# A minibinder against a ubiquinone-binding protein

The target was a ubiquinone-binding protein from Alphaproteobacteria.

Target sequence: MPKRSTSVLVPFSAQQMFELVADMDRYPEFIPWLVKSRKFDVTEKGFKSEMTFAFKGLRETFCTYDEVDPPHRITISNLSGPFSHLDSEWQFIDMPNGSKVAFSIDFTFSKKLVDLAMGPVFSKASHSMVESFCKRAEQIYGS

Starting binder: SEEEREELEMLFELIDRLFKNAKAKGLNPDDLFREFLRLRRDFKKGKVSDEETAERLQEILEEFFDEYGKEMEEEIFMMIFLLMRN

Here is the predicted structure of the unmutated complex.
Amino acid sequence: MPKRSTSVLVPFSAQQMFELVADMDRYPEFIPWLVKSRKFDVTEKGFKSEMTFAFKGLRETFCTYDEVDPPHRITISNLSGPFSHLDSEWQFIDMPNGSKVAFSIDFTFSKKLVDLAMGPVFSKASHSMVESFCKRAEQIYGS
Amino acid sequence: SEEEREELEMLFELIDRLFKNAKAKGLNPDDLFREFLRLRRDFKKGKVSDEETAERLQEILEEFFDEYGKEMEEEIFMMIFLLMRN
Repeated sequence: MPKRSTSVLVPFSAQQMFELVADMDRYPEFIPWLVKSRKFDVTEKGFKSEMTFAFKGLRETFCTYDEVDPPHRITISNLSGPFSHLDSEWQFIDMPNGSKVAFSIDFTFSKKLVDLAMGPVFSKASHSMVESFCKRAEQIYGS
Repeated sequence: SEEEREELEMLFELIDRLFKNAKAKGLNPDDLFREFLRLRRDFKKGKVSDEETAERLQEILEEFFDEYGKEMEEEIFMMIFLLMRN
């Protein structure tokens, strides 16, 4: 599947946007189906994440490994979950009046026909989450 | 394969639920839902291969998201959870 990228200009610094994306403990405050999210095994190079999704009494937990290059880059790979392969990347580039936030995702679901049927819509939905982070940035950093 | 057919049958059930939830929210997915039902019937009759079925479901889901994704984003992500629980 071709790699898809989305970028957006925001009136907040690269450092501000990096901190927002890296602060996974607070994701449940603005991602509706995520009931728990935490970092663990934190080092200077990155961290592991544990995310718990809940729907109608069902709970699923997925783990990723996030490598960081503050304040400019976060890369994400799967440790456990629905993917046979996951490579995702955030980039934060300082601009005169804010920053450019870029997001890309390259993945394969482990079930072949689910990947074929759901892959493109999942990619679109993942890129639309950039808007959720931008709205959150307005809430936290906006005047 | 038998596993692949089971994956597609689960996809059909979850997508049917997605359309019904959209209708319950007051959205009007009727044209796309008729296309979905036609595909489901053709699949049950063996008129389309498993791979062609998945490709046509992809097109239906992409159009659904383009039209209703803002209102239905949670349900779309949740469908992924249910498909990948095993």

All structures and binding effects described here were computed, not observed in experiments.

## Along the target's helical face

The first mutant carried the binder edits Q58R and I80L. Q58 had donated a hydrogen bond to the backbone of target L116, and I80 had rested against target M118 and F122. Predicted binding weakened relative to the starting design, which remained the current lead. L80 kept both partners, while R58 still reached target A117 and P120 but lacked the hydrogen bond, a plausible source of the loss.

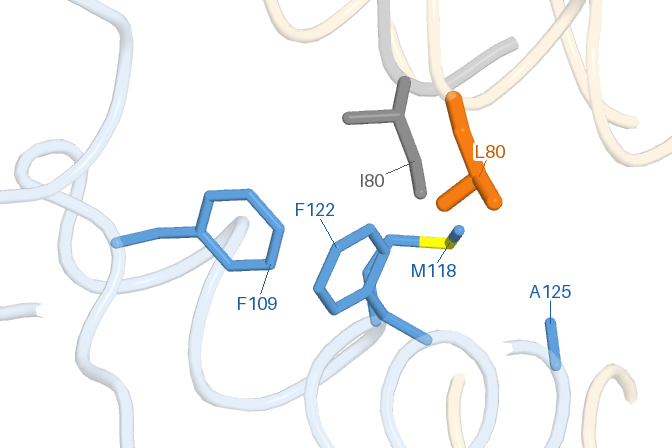
I80L near target F109, M118, F122 and A125, with the old side chain gray, the new one orange and target residues blue. Dashes in these pictures mark polar contacts in a single prediction; a bond that most other predictions lack is treated as absent in the text.

L8F and E62K came next. Binder L8 had touched target L113, while E62 had met target P120 and formed a salt bridge with K124. Relative to the current lead, the mutant was predicted to bind far worse. It could not be placed reliably on the target. A lysine facing K124 would turn attraction into repulsion, and the phenylalanine may have been too bulky.

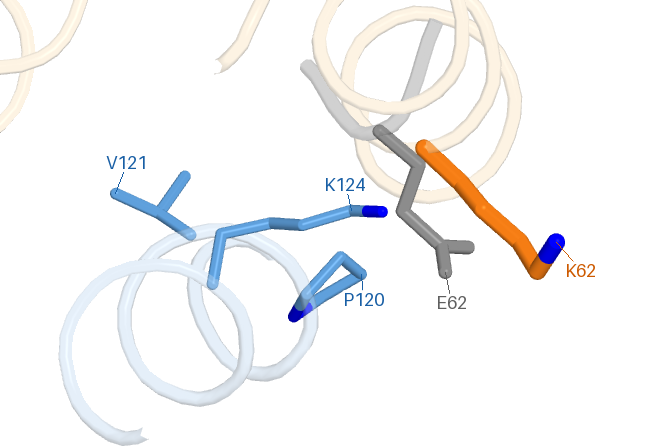
E62K beside target P120, V121 and K124.

A54F and L57A changed a binder alanine nestled against target L113 and L116, and a leucine that only grazed target A117. Modelled engagement of the target waned sharply. Again no dependable binding geometry emerged. A ring may not have fitted where a methyl group had sat, although trimming L57 could also have loosened the binder's own core.

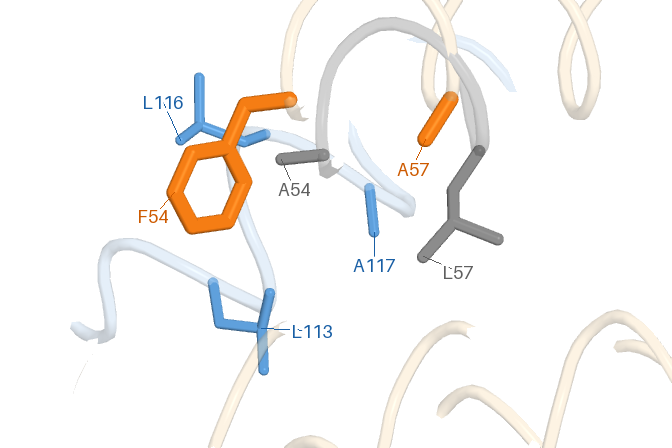
A54F and L57A with target L113, L116 and A117.

E7Q and E73L removed two acidic groups from the binder. E7 had leaned on target K111, and E73 had hydrogen-bonded to target S128. This mutant outperformed the current lead in predicted binding and replaced it, so both edits were carried forward. Q7 kept K111 and added a hydrogen bond to the backbone of target L113, which an amide can donate and a carboxylate cannot. L73 exchanged its polar contact for nonpolar ones with target A125 and M129. Either change, or both, could have supplied the gain.

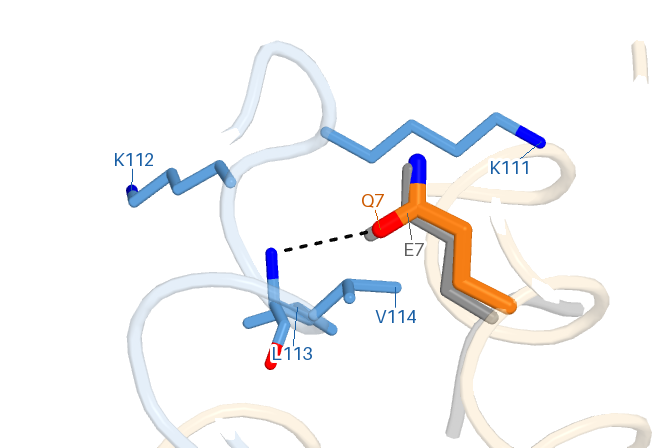
E7Q alongside target K111, K112, L113 and V114.

## The aromatic patch and the area around M118

E62P and F81L altered the binder's salt-bridge partner for target K124 and a ring lying against target F53 and P82. The pair was predicted to weaken affinity. P62 touched target P120 and K124 without the ionic bond, and L81 retained only F53. Other mutants tolerated losing that salt bridge, so proline's disruption of the helix, or the reduced contact at 81, seemed the likelier cause.

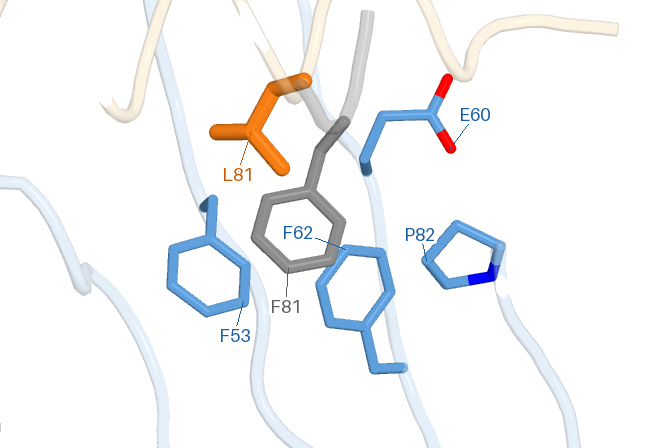
F81L among target F53, E60, F62 and P82.

I76Q and M79V affected binder I76, at the fringe of target V121 and A125, and M79, which lay against target M118. Predicted binding strength was far lower than for the current lead. Neither new residue held a steady target contact, and binder Q58 and E62 lost their hydrogen bond and salt bridge. The two original hydrophobic side chains may have helped seat the whole helix.

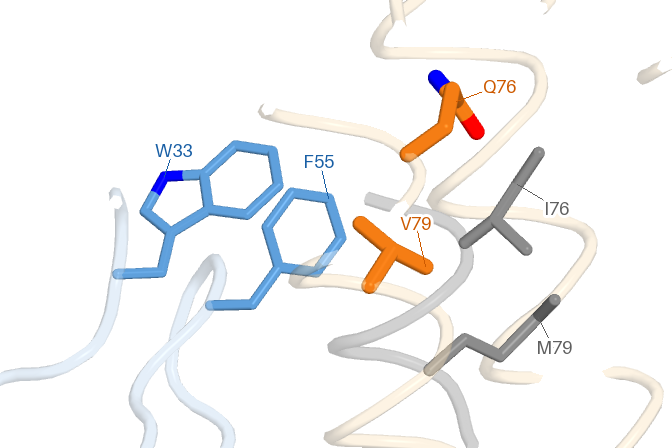
I76Q and M79V, with the old binder laid onto the new pose and target W33 and F55 drawn.

## The charged borders and nearby hydrophobic contacts

L8Y and R85M replaced the binder leucine touching target L113 and the arginine salt-bridged to target E60. The computed verdict was much weaker binding than for the current lead. M85 still met E60 but could not pair with its charge. Y8 kept L113, yet binder E4 and A54 lost that residue and L11 lost target M118. As with L8F, a ring at position 8 may have crowded its neighbours.

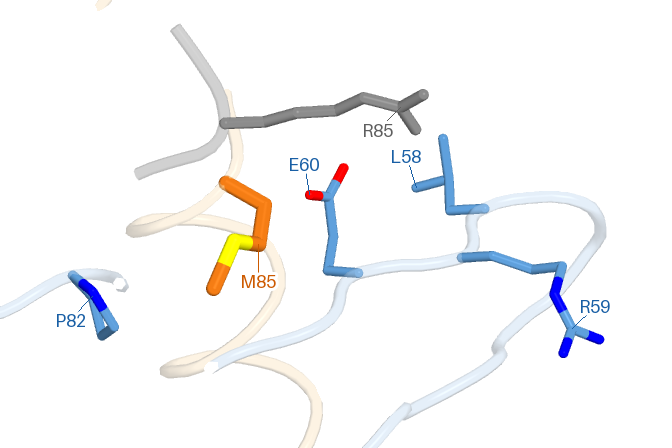
R85M near target L58, R59, E60 and P82.

Q7W and E62V removed the binder's hydrogen bond to the target L113 backbone and its salt bridge to target K124. Relative to the current lead, the mutant was expected to bind about the same, and it was not kept. W7 lay against target K111 and V114, V62 touched K124, and binder E3 gained a salt bridge with K111. The new contacts perhaps offset those surrendered.

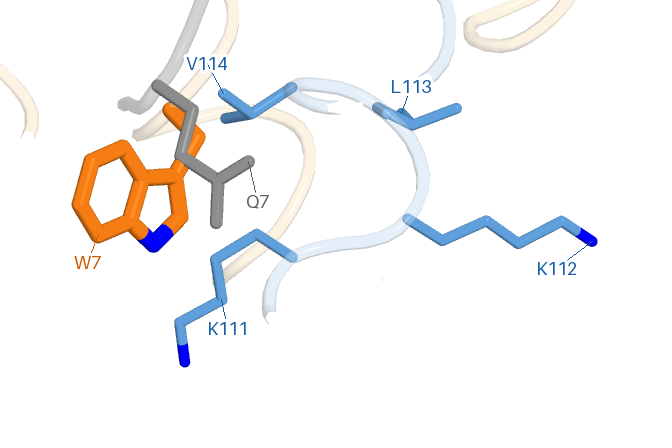
Q7W next to target K111, K112, L113 and V114.

E4K and I76V reversed the charge of a binder residue touching target L113 and shortened the isoleucine skirting target V121 and A125. Predicted engagement waned. K4 retained L113 but brought a positive charge close to target K112, a likely penalty. V76 remained marginal to the interface, though any cost to the binder's own packing could not be separated out.

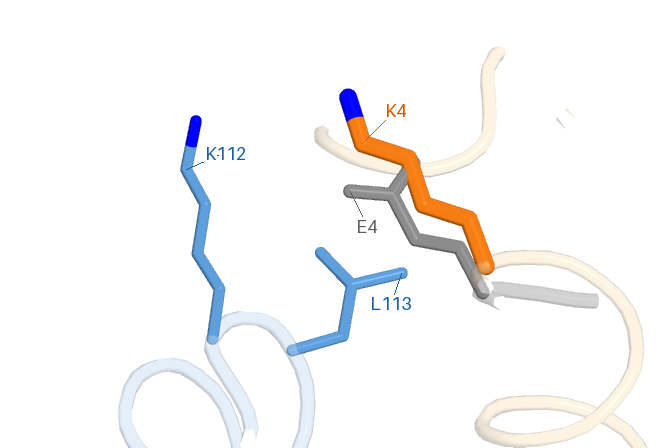
E4K with target K112 and L113.

L11V and F81I shrank binder side chains that had contacted, respectively, target M118 and target F53 and P82. The mutant roughly matched the current lead in the predictions, without displacing it. V11 reached target V114 as well as M118, and I81 kept F53 while trading P82 for target E60. A ring was therefore apparently dispensable at 81 in this pairing; the contacts did not clearly explain why this mutant fared better than the one containing F81L.

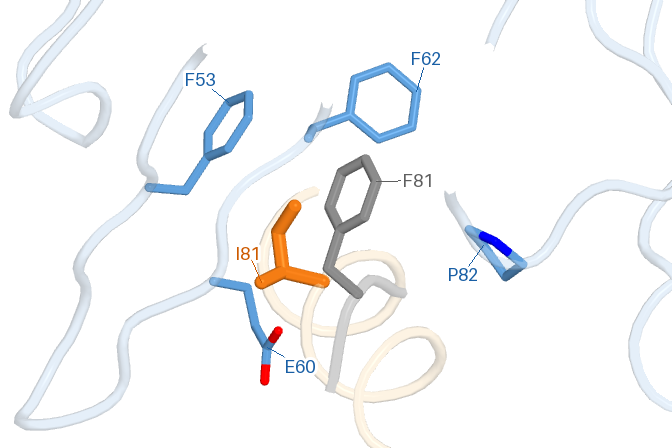
F81I among target F53, E60, F62 and P82.

Q7E and I76G restored the binder's original glutamate, in place of the amide bonded to the target L113 backbone, and removed the side chain bordering target V121 and A125. Together they were predicted to weaken affinity greatly. E7 only brushed target K111 and L113, G76 scarcely reached target M118, and binder F65 lost target K124 and A125. The missing hydrogen bond and glycine's tendency to destabilize helices probably both mattered.

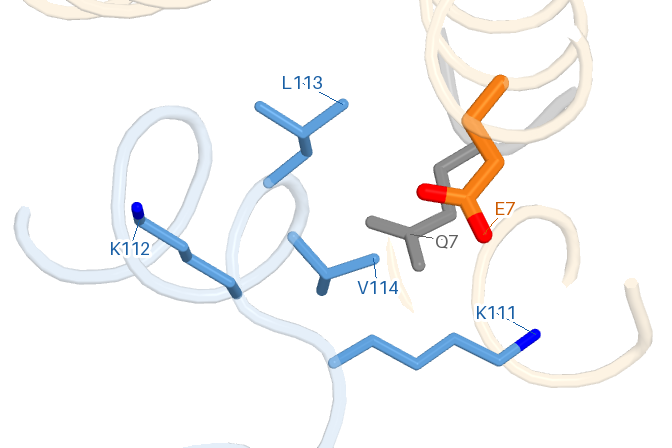
Q7E alongside target K111, K112, L113 and V114.

A54Y and F81H changed the small binder residue against target L113 and L116 and the ring against target F53 and P82. Computed binding strength fell far below that of the current lead. The modelling gave no trustworthy arrangement of the complex. The result echoed the mutant containing A54F, suggesting little room at 54, though a polar histidine may also have suited the aromatic patch poorly.

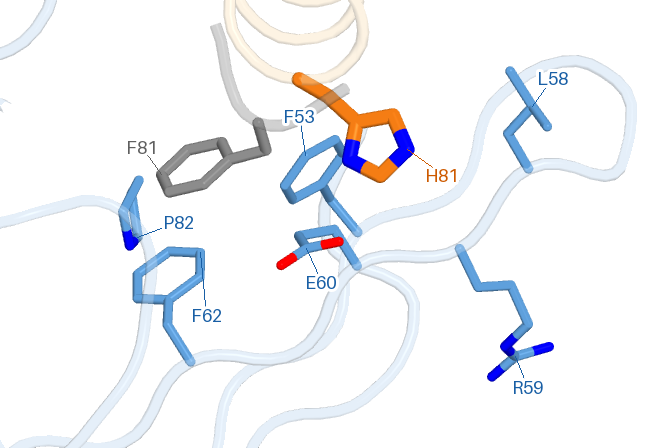
F81H surrounded by target F53, L58, R59, E60, F62 and P82.

## The long binder helix, from the L113 side to the target's strands

D50E and L61H involved binder D50, hardly in contact with target L113, and L61, which sat against target M118 and V121. Predicted binding weakened relative to the current lead. E50 stayed peripheral and H61 kept both neighbours, but binder Q58 lost its hydrogen bond to the target L116 backbone. A polar ring on this greasy surface may have shifted the helix.

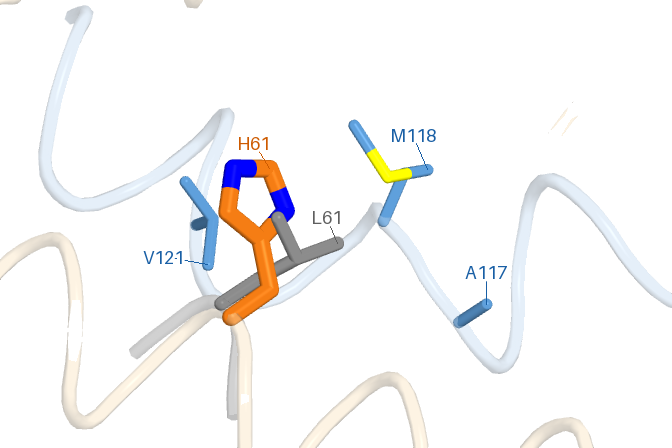
L61H against target A117, M118 and V121.

E62Q and L82F neutralized the binder's partner for target K124 and enlarged a leucine touching target F55 and L58. Relative to the current lead, the mutant was predicted to bind about equally well, and it was set aside. Q62 kept target P120 and hydrogen-bonded to K124, apparently an adequate substitute for the salt bridge. F82 touched only L58, so its extra bulk brought no evident benefit.

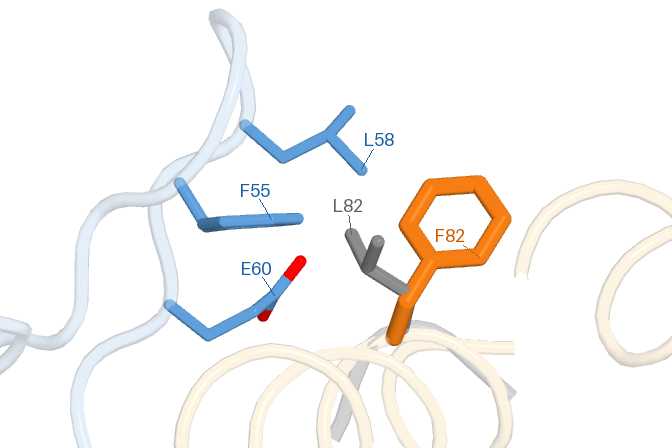
L82F near target F55, L58 and E60.

E74Q and M84A changed binder E74, which lay against target W33, and M84, which spanned target P82, F109, K111 and V114. Modelled engagement persisted essentially unchanged, and the current lead stood. Q74 added target F55, while A84 held only P82 and F109. Either the methionine's reach contributed little, or gains elsewhere made up for it.

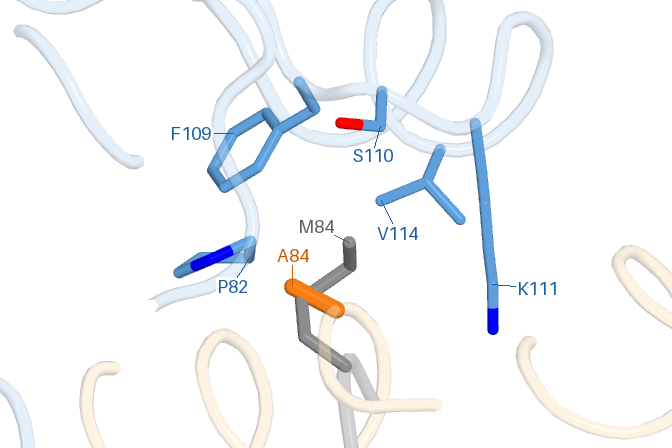
M84A beside target P82, F109, S110, K111 and V114.

E62L and M78E replaced the binder glutamate that met target P120 and K124 and the methionine resting on target A54 and F55. The mutant outperformed the current lead in predicted binding, and both edits were kept. L62 lay against P120 and K124, plausibly using the lysine's hydrocarbon stem as a nonpolar surface. E78 retained only F55, while binder L73 gained target W33 and binder F81 gained target F55. The two edits' contributions could not be separated.

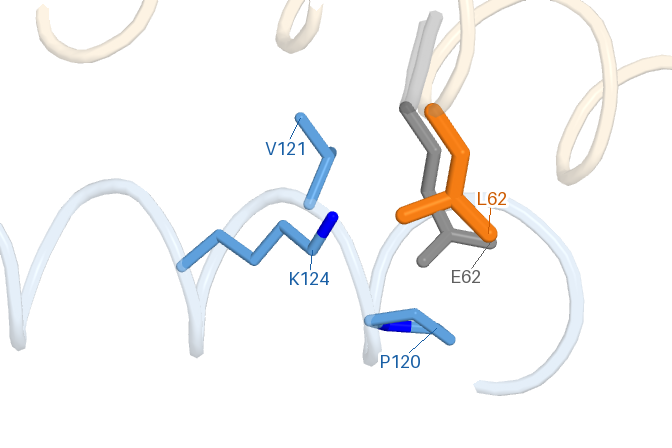
E62L beside target P120, V121 and K124.

## The interface as a whole

That mutant was the best overall. It carried E7Q, E62L, E73L and M78E, had a confidently modelled interface, and was predicted to bind far better than the starting design.

Final binder: SEEEREQLEMLFELIDRLFKNAKAKGLNPDDLFREFLRLRRDFKKGKVSDEETAERLQEILLEFFDEYGKEMLEEIFEMIFLLMRN

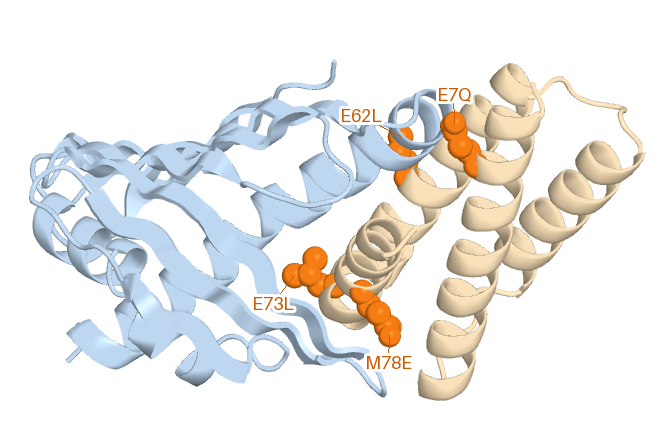
The final complex, with the target pale blue, the binder pale orange and side chains that differ from the start as orange spheres.

The predictions favored a broad hydrophobic face. Binder L8, L11, A54, L61, F65, M79, I80 and L83 covered the target's helical stretch from L113 to A125. Binder L73 and F77 met target W33 and A125, and F81 lay on the strands around target F53, F55 and F62. Position 81 accepted isoleucine in one pairing, and 84 accepted alanine. At 62, leucine featured in the best design, and a salt bridge to target K124 appeared optional.

The favored polar contacts were glutamines at binder positions 7 and 58, bonded to the target backbone at L113 and L116, and salt bridges from binder D66 to target K124 and from R85 to target E60.

Because edits came in pairs, the cautions remain inferences. The predictions favored avoiding aromatic rings at binder positions 8 and 54, lysine at 4 or 62 near the target's lysines, histidine at 61 or 81, and proline or glycine within the long helix. They also favored keeping isoleucine at 76, despite its slight contact with the target.